# Shaping a minibinder against a CdiA tRNA nuclease

The target is a protein from Pseudoleptotrichia goodfellowii annotated as containing a CdiA C-terminal tRNA nuclease domain.

Target sequence: MYEGKSDIEVKPQGSYKGQQAADYGEKGSVRPDISVKKDGELVETYEVKNYNKENYNSMASKIGEQAIKRAEELPKTATQKIVIDTRGQKITKEIKESVIKKIIEKSNGKIKKENIIFME

The binder has 90 residues and starts as: EPFFTIRIEADIDEMSPDQLYQLFFIALPVIVERVPPISLDEVEEFKKTFAEYLEELEAKATNEEHKRVIEEFLRAFRRKMEEILRRLRQ

A model of the two together, with the target as the first chain:
Amino acid sequence: MYEGKSDIEVKPQGSYKGQQAADYGEKGSVRPDISVKKDGELVETYEVKNYNKENYNSMASKIGEQAIKRAEELPKTATQKIVIDTRGQKITKEIKESVIKKIIEKSNGKIKKENIIFME
Amino acid sequence: EPFFTIRIEADIDEMSPDQLYQLFFIALPVIVERVPPISLDEVEEFKKTFAEYLEELEAKATNEEHKRVIEEFLRAFRRKMEEILRRLRQ
């Protein structure tokens, strides 16, 4: 939840390197699906995944790999969030808990449980 | 002035269909849910100002599919805001 009066800027495909904005396609840069700035400061990134549940192990590995790289290049003020779009699939509580555990493990804790959002 | 504003830092006409979908049907719904419901007046002002902003984006878009995506999100946004307002008025 954003606290206080806020000007929010949402940027698709923003690029970052060395904890600051970078040119699109710069070598070694990272490019989250969505970047969110609050009052001019990068506070969040969103990465969107829409995998079939049968592929959730592969998805978690990809998320983990990306999160580790992004933790190196994003400003330290930014929190990485993951949106898992589950619409059109039946996802049990057990499957959610399993994929959450794998994402946390594969990211070496760079992604926290509260930063994983299921869009149902 | 609205307590909370959201702007999109992108040229809508240069976005791919996948990027538009990610923005309007995945990311923005999640971001809008994080707007704090402070008071009835503030929610009403946010509803008005963000709807007007989205109408401006739709008007500037030249691609009809892009216009339809924005219009569909705007309808969903208005529906969500009216639901919140009904709860606050009770």

The site spans the target's edge strand, Ser6 to Pro12, and the neighboring sheet face, including Ile34, Tyr46, Val48 and Val83. The binder lays its first strand along that edge and its first helix across the face.

All structures and binding outcomes here are computed predictions, with no assay behind them. Each mutant is compared with the parent, the best design up to that point. Substitutions are always in the binder.

## The strand edge and the sheet face

The mutant p.Phe3Ile + p.Ile31Glu is predicted to be severely damaging, and yields no reliable complex. In the parent, Phe3 rests against target Gly4 and Lys5, while Ile31 nestles among target Tyr2, Val10, Val36 and Tyr46. Burying a carboxylate in that greasy patch is probably costly, though losing the Phe3 ring may also matter.

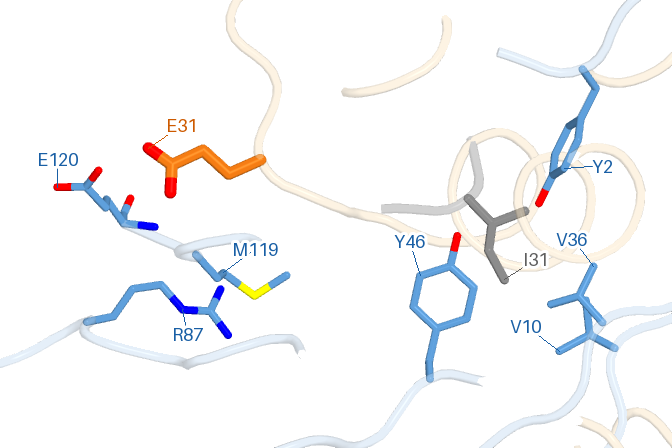
Overlaid on the parent's pose, p.Ile31Glu is shown near target Tyr2, Val10, Val36 and Tyr46, with the old side chain gray, the new one orange and target residues blue. The close-ups each come from a single predicted structure, whose polar contacts are dashed; only those that persist from model to model count as bonds in the text.

The calculation strongly disfavors p.Phe3His + p.Ile6Val + p.Ala10Trp + p.Ile26Leu and cannot place it with confidence. Parent Ile26 lies on target Val48, Val83 and Met119, and leucine branches differently. Tryptophan may be too bulky where Ala10 meets target Pro12, but the effects cannot be separated.

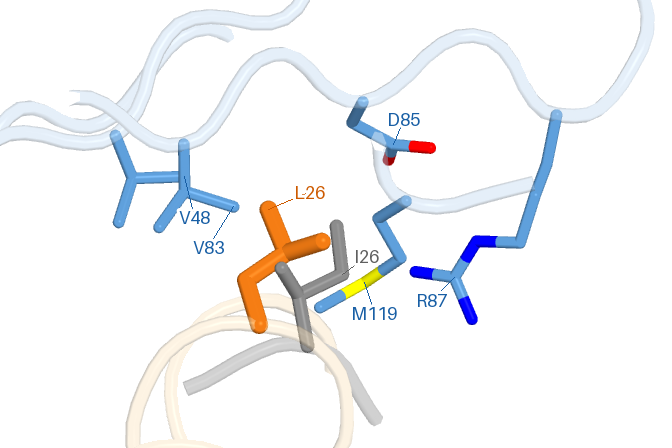
A close-up shows p.Ile26Leu with target Val48, Val83 and Met119.

Next, p.Ile8Pro + p.Glu9Val + p.Ile26Val + p.Ile31Thr is predicted to be very damaging, leaving the binding mode uncertain. Binder Ile8 only grazes target Val10, but its neighbors hydrogen-bond to the target backbone, and proline could distort that pairing. Threonine also brings a hydroxyl to the hydrophobic seat of Ile31.

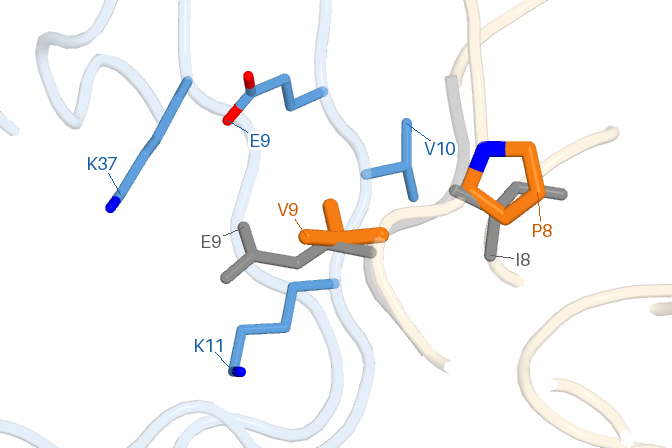
Here p.Glu9Val and p.Ile8Pro appear beside target Glu9, Val10 and Lys11.

The combination p.Pro2Ala + p.Phe3His + p.Ala10Ile + p.Pro36Tyr is heavily disfavored, with no dependable placement. It alters the parent's contacts at both ends of the edge: Phe3 and Pro36 near the target's N-terminus, and Ala10 at target Pro12. Histidine is a more polar cover for target Gly4 and Lys5, which could be part of the problem.

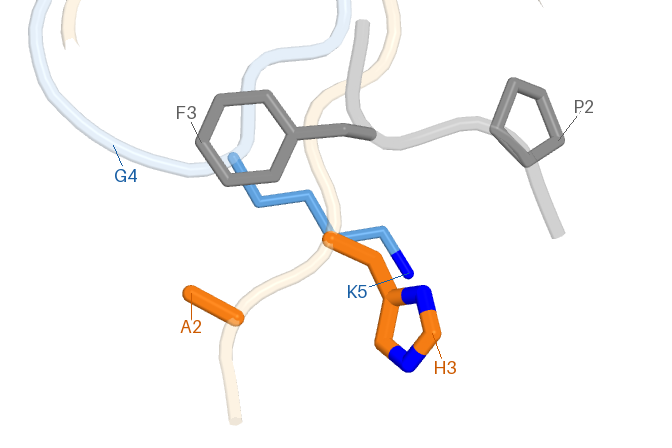
Superposed on the parent's pose, p.Phe3His and p.Pro2Ala are drawn with target Gly4 and Lys5.

## Along the helix and its flanks

The pair p.Glu9Ile + p.Arg34Pro is predicted to be highly damaging. Ile9 keeps the backbone bond to target Val10 and lies against target Glu9 and Lys11, giving up salt bridges to target Lys11 and Lys37. Pro34 loses everything arginine supplied: packing and a backbone bond with target Tyr2, a salt bridge to Glu44 and a hydrogen bond to Tyr46. Binder Phe4 also leaves target Tyr2. Helix-breaking proline is the likelier cause.

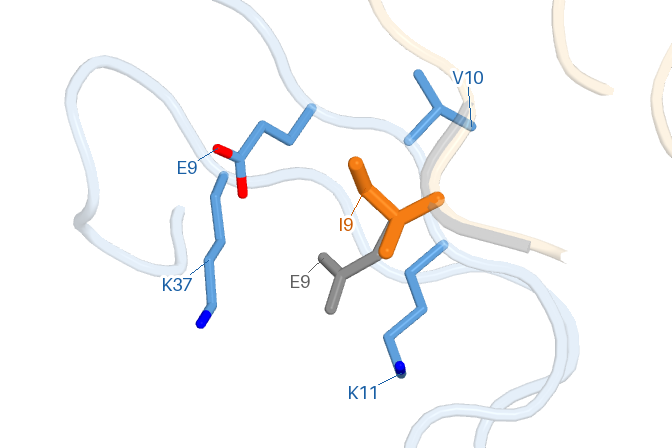
The view shows p.Glu9Ile among target Glu9, Val10, Lys11 and Lys37.

With p.Ala27Glu + p.Val30Gly, the calculation again strongly disfavors the mutant and finds no convincing complex. Parent Ala27 sits against target Ile34, and Val30 covers target Tyr46 and Ile117. Glutamate adds charge to a nonpolar contact, while glycine removes a side chain and tends to loosen helices, so either could be responsible.

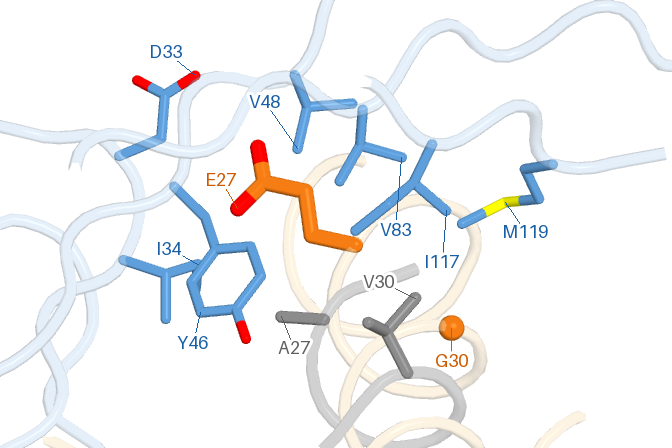
Both p.Ala27Glu and p.Val30Gly are shown with target Ile34, Tyr46 and Ile117.

The mutant p.Gln19Arg + p.Gln22Met is predicted to be badly damaging and cannot be positioned reliably. The parent's glutamines only brush target Gln13 and Asp33, respectively. Such light contacts do not explain so large an effect.

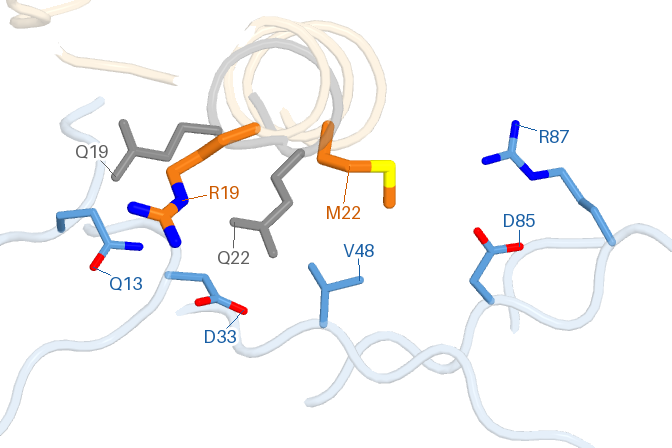
This view places p.Gln22Met and p.Gln19Arg near target Gln13 and Asp33.

## The paired strands

The calculation sharply disfavors p.Ile6Met + p.Arg7Val, and the complex becomes uncertain. Parent Ile6 skims target Ile8 and Val10, to which Arg7 makes backbone hydrogen bonds. Valine could in principle keep those bonds, but it removes a positive charge near the target's acidic Asp7 and Glu9, a possible cost.

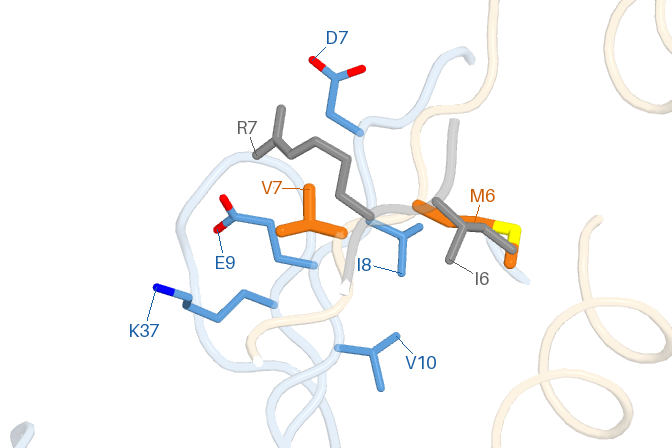
Laid onto the parent's pose, p.Arg7Val and p.Ile6Met appear alongside target Asp7, Ile8, Glu9 and Val10.

The set p.Pro2Ser + p.Phe3Pro + p.Thr5Arg + p.Ile31Val is predicted to be very damaging. The backbone pairing survives, and Arg5 turns threonine's hydrogen bond with target Asp7 into a salt bridge. However, Pro3 no longer covers target Gly4 and Lys5, and Val31 reaches only Val10 of its former pocket. The lost packing seems to outweigh the new ion pair.

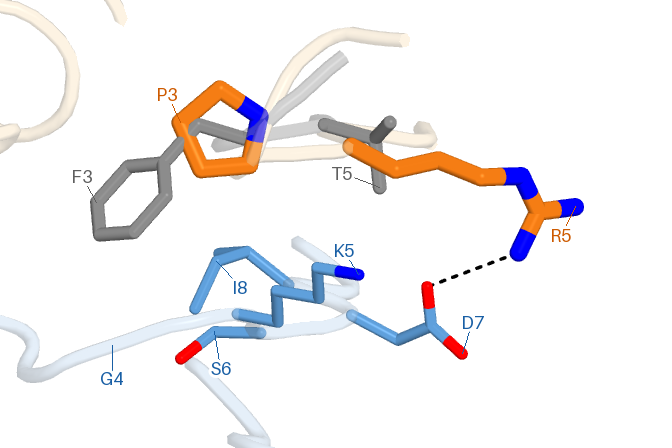
A close-up shows p.Thr5Arg and p.Phe3Pro along target Gly4 to Ile8.

## Around the target's N-terminus

Introducing p.Pro29Glu + p.Pro36Glu is strongly disfavored by the calculation. Pro29 lightly touches target Met119 and Pro36 leans on target Met1, whereas neither glutamate holds a lasting contact. The binder moves, Phe4 leaves target Tyr2 and Ser6, and Thr5 loses its backbone bond to Ser6. The prolines may help set the shape that lets helix and strand engage together.

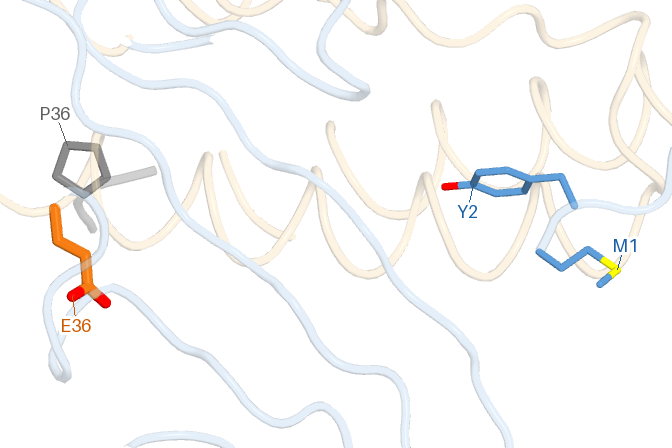
Here p.Pro36Glu is drawn with target Met1 and Tyr2.

The mutant p.Pro2Glu + p.Arg34Val is predicted to be damaging, though less drastically. Binder Glu2 grazes target Lys5 much as proline does. Val34 finds target Ile8 but gives up arginine's links to Tyr2, Glu44 and Tyr46. Binder Phe4 also loses target Tyr2 and Ile8, and Ile31 loses Tyr46, suggesting that Arg34 organizes this corner.

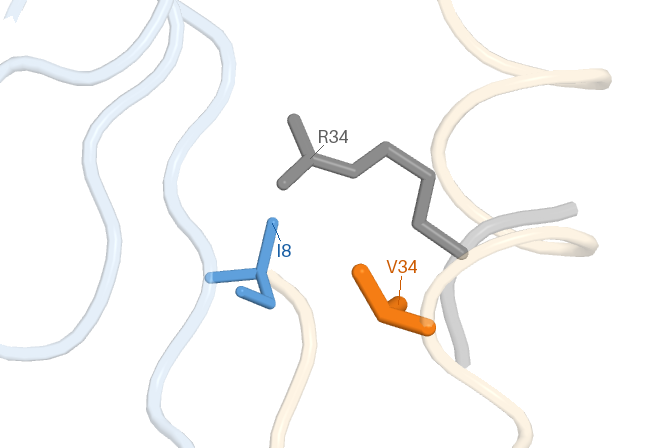
With the parent laid onto the new pose, p.Arg34Val is shown beside target Ile8.

For p.Glu1Phe + p.Phe3Tyr, the predicted damage is large and no trustworthy complex emerges. The first substitution removes a negative charge near target Lys5, and the second adds a hydroxyl to the ring lying over target Gly4 and Lys5. These contacts offer no clear reason for the size of the loss.

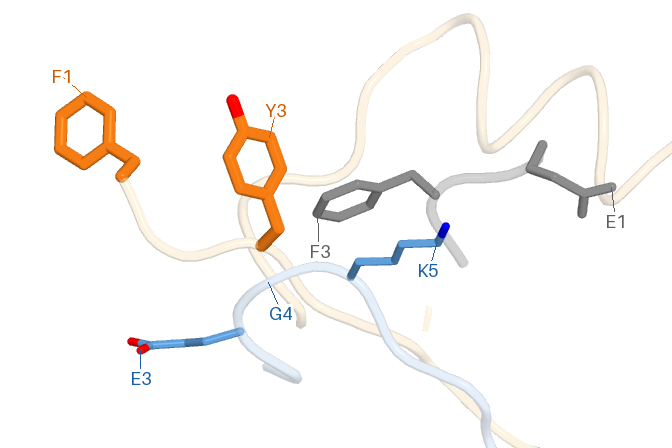
Overlaid on the parent's pose, p.Phe3Tyr and p.Glu1Phe appear near target Gly4 and Lys5.

## The loop and the start of the helix

The pair p.Glu9Val + p.Phe25Tyr is predicted to be highly advantageous and becomes the parent. Val9 keeps the backbone bond to target Val10 and rests against target Glu9 and Lys11. Salt bridges to target Lys11 and Lys37 go, but so does a likely repulsion from target Glu9. Tyr25 makes a backbone-involving hydrogen bond with target Arg87, which phenylalanine only brushes.

Nearby, binder Tyr21 gains a hydrogen bond to target Asp85, and Gln19 and Gln22 settle onto target Gln13 and Asp33. Neither substitution can take sole credit. Val9 also appears in an earlier disfavored mutant, so its context evidently matters.

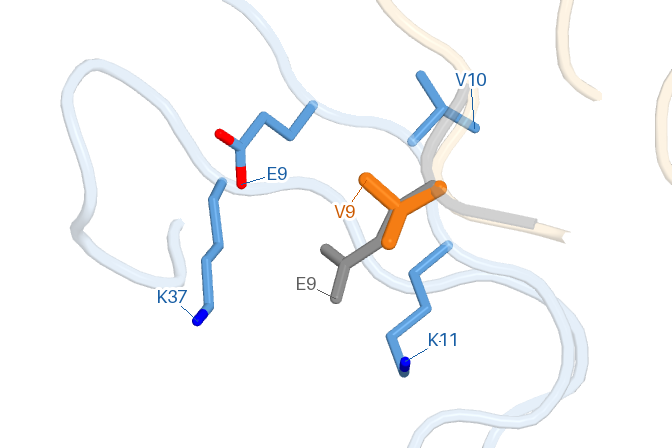
The view shows p.Glu9Val with target Glu9, Val10, Lys11 and Lys37.

On this parent, p.Glu1Gln + p.Met15Tyr is heavily disfavored. Gln1 only grazes target Lys5, and Tyr15 meets target Pro12 as methionine does. Yet the binder repositions: Ile26 gains target Ile34, while Phe4, Ala10 and Gln19 lose target Ile8, Pro12 and Gln13, respectively. The rigid ring may crowd a spot that flexible methionine fits.

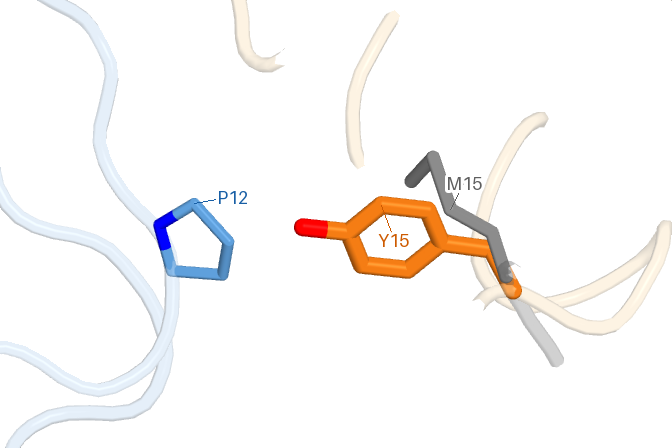
With the parent superposed on the new pose, p.Met15Tyr is drawn beside target Pro12.

## The helix and its neighboring strand

The mutant p.Ile31Glu + p.Arg34Ala is predicted to be severely damaging, with no credible placement. Glutamate again replaces the isoleucine that fills the target's Tyr2, Val10, Val36 and Tyr46 pocket, and alanine cannot reproduce the salt bridge to target Glu44. Both changes plausibly loosen the same end of the helix.

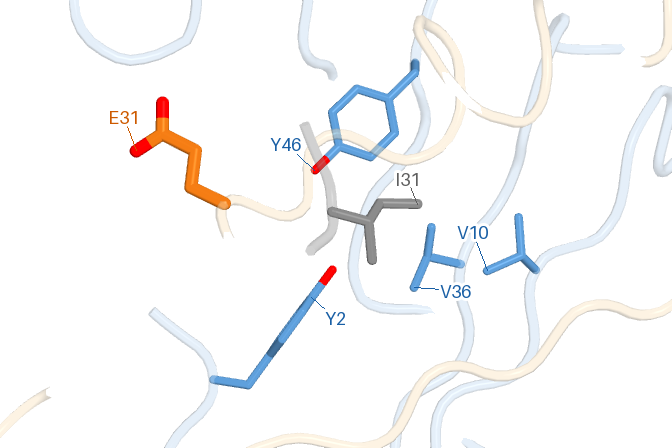
Laid onto the parent's pose, p.Ile31Glu is shown among target Tyr2, Val10, Val36 and Tyr46.

The calculation strongly disfavors p.Pro2Arg + p.Arg7Lys + p.Leu28Ala + p.Arg34Val and leaves its binding mode unresolved. In this parent, Arg7 forms salt bridges with target Asp7 and Glu9; lysine keeps the charge but not the broad guanidinium group. Alanine shortens the side chain touching target Val10, and Arg34 is gone again, so several losses may add up.

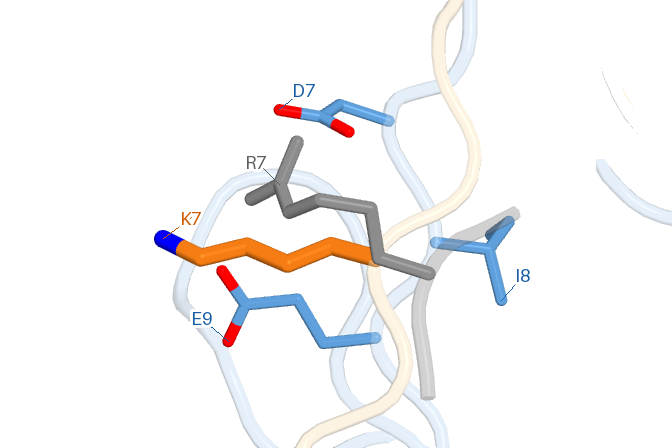
Superposed on the parent's pose, p.Arg7Lys appears with target Asp7, Ile8 and Glu9.

The set p.Asp13Asn + p.Glu14Lys + p.Asp18Asn + p.Ile26Val is predicted to be advantageous and is carried forward as the parent. Binder positions 13, 14 and 18 make no persistent target contact before or after. Val26 keeps target Val48, Val83 and Met119 while withdrawing from Asp85. Less negative charge on the binder, or less nonpolar bulk beside that aspartate, might help, but the contacts do not settle it.

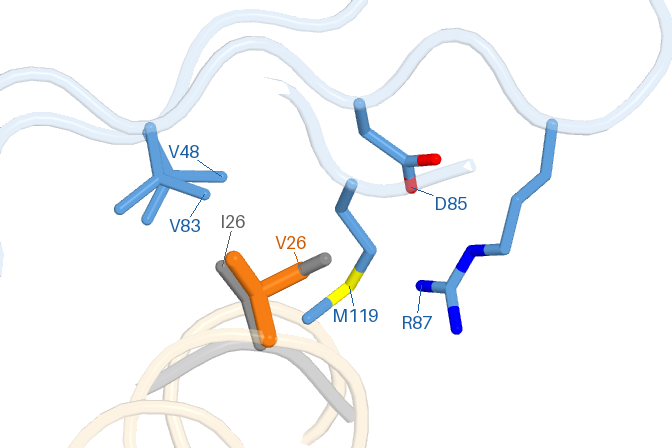
A close-up shows p.Ile26Val with target Val48, Val83, Asp85 and Met119.

Then p.Phe3Leu + p.Ala10Val + p.Leu28Val + p.Arg34Pro is heavily disfavored, producing no reliable complex. The hydrophobic swaps reshape the parent's contacts with target Gly4, Lys5, Pro12 and Val10. Proline additionally removes the salt bridge to target Glu44 and may distort the backbone that bonds to target Tyr2.

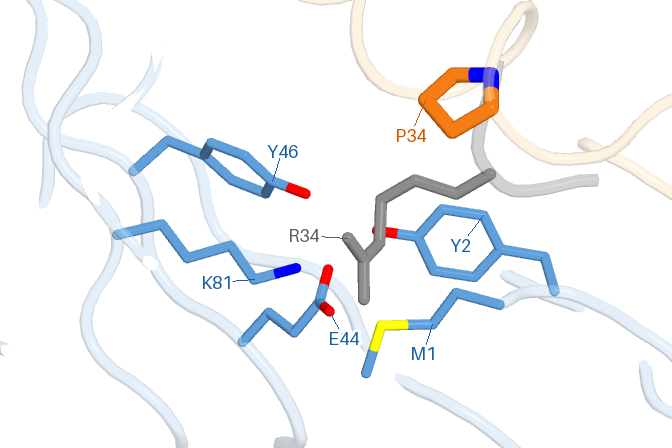
Here p.Arg34Pro is drawn near target Tyr2, Glu44, Tyr46 and Lys81.

The mutant p.Glu1Asp + p.Phe4Met + p.Arg7Met + p.Val26Met is predicted to be very damaging, and its placement is uncertain. In the parent, Glu1 pairs with target Lys5, Phe4 lies on target Tyr2, Ser6 and Ile8, and Arg7 pairs with target Glu9. Methionine offers neither the ring nor the charge, and may fit the Val26 site poorly.

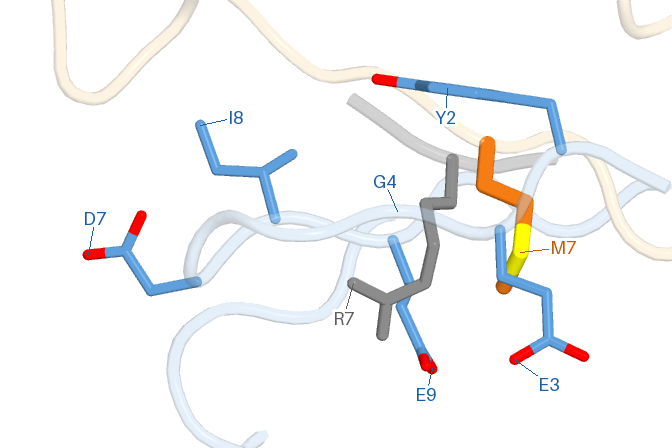
The view shows p.Arg7Met alongside target Asp7, Ile8 and Glu9.

## The complete interface

The best design carries p.Glu9Val + p.Asp13Asn + p.Glu14Lys + p.Asp18Asn + p.Phe25Tyr + p.Ile26Val. The calculation favors it greatly over the start and models its interface with confidence.

Final sequence: EPFFTIRIVADINKMSPNQLYQLFYVALPVIVERVPPISLDEVEEFKKTFAEYLEELEAKATNEEHKRVIEEFLRAFRRKMEEILRRLRQ

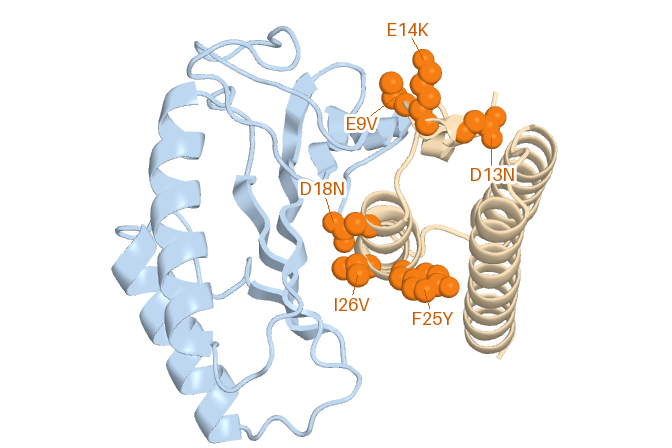
The whole final complex has the target in pale blue, the binder in pale orange and side chains that differ from the start as orange spheres.

Because substitutions came in groups, the preference at any single position is an inference. Along the target's edge, the predictions favor unbroken backbone pairing from binder positions 3, 5, 7 and 9 to target Ser6, Ile8 and Val10. They favor phenylalanines at 3 and 4, arginine at 7 facing the acidic residues, and valine at 9 together with tyrosine at 25. Small Ala10 and flexible Met15 suit target Pro12.

On the sheet face, they favor compact hydrophobic binder residues: Val26 on target Val48, Val83 and Met119, Ala27 on Ile34, Val30 on Tyr46, and Ile31 in the pocket beside Tyr2. Polar groups secure the ends, with binder Tyr21 and Tyr25 at target Asp85 and Arg87, and binder Arg34 at target Tyr2 and Glu44.

The predictions argue against putting charge into the hydrophobic face, shrinking Ile31, replacing Phe3 or Arg34, adding bulk beside target Pro12, and placing new prolines in the paired strand or the helix.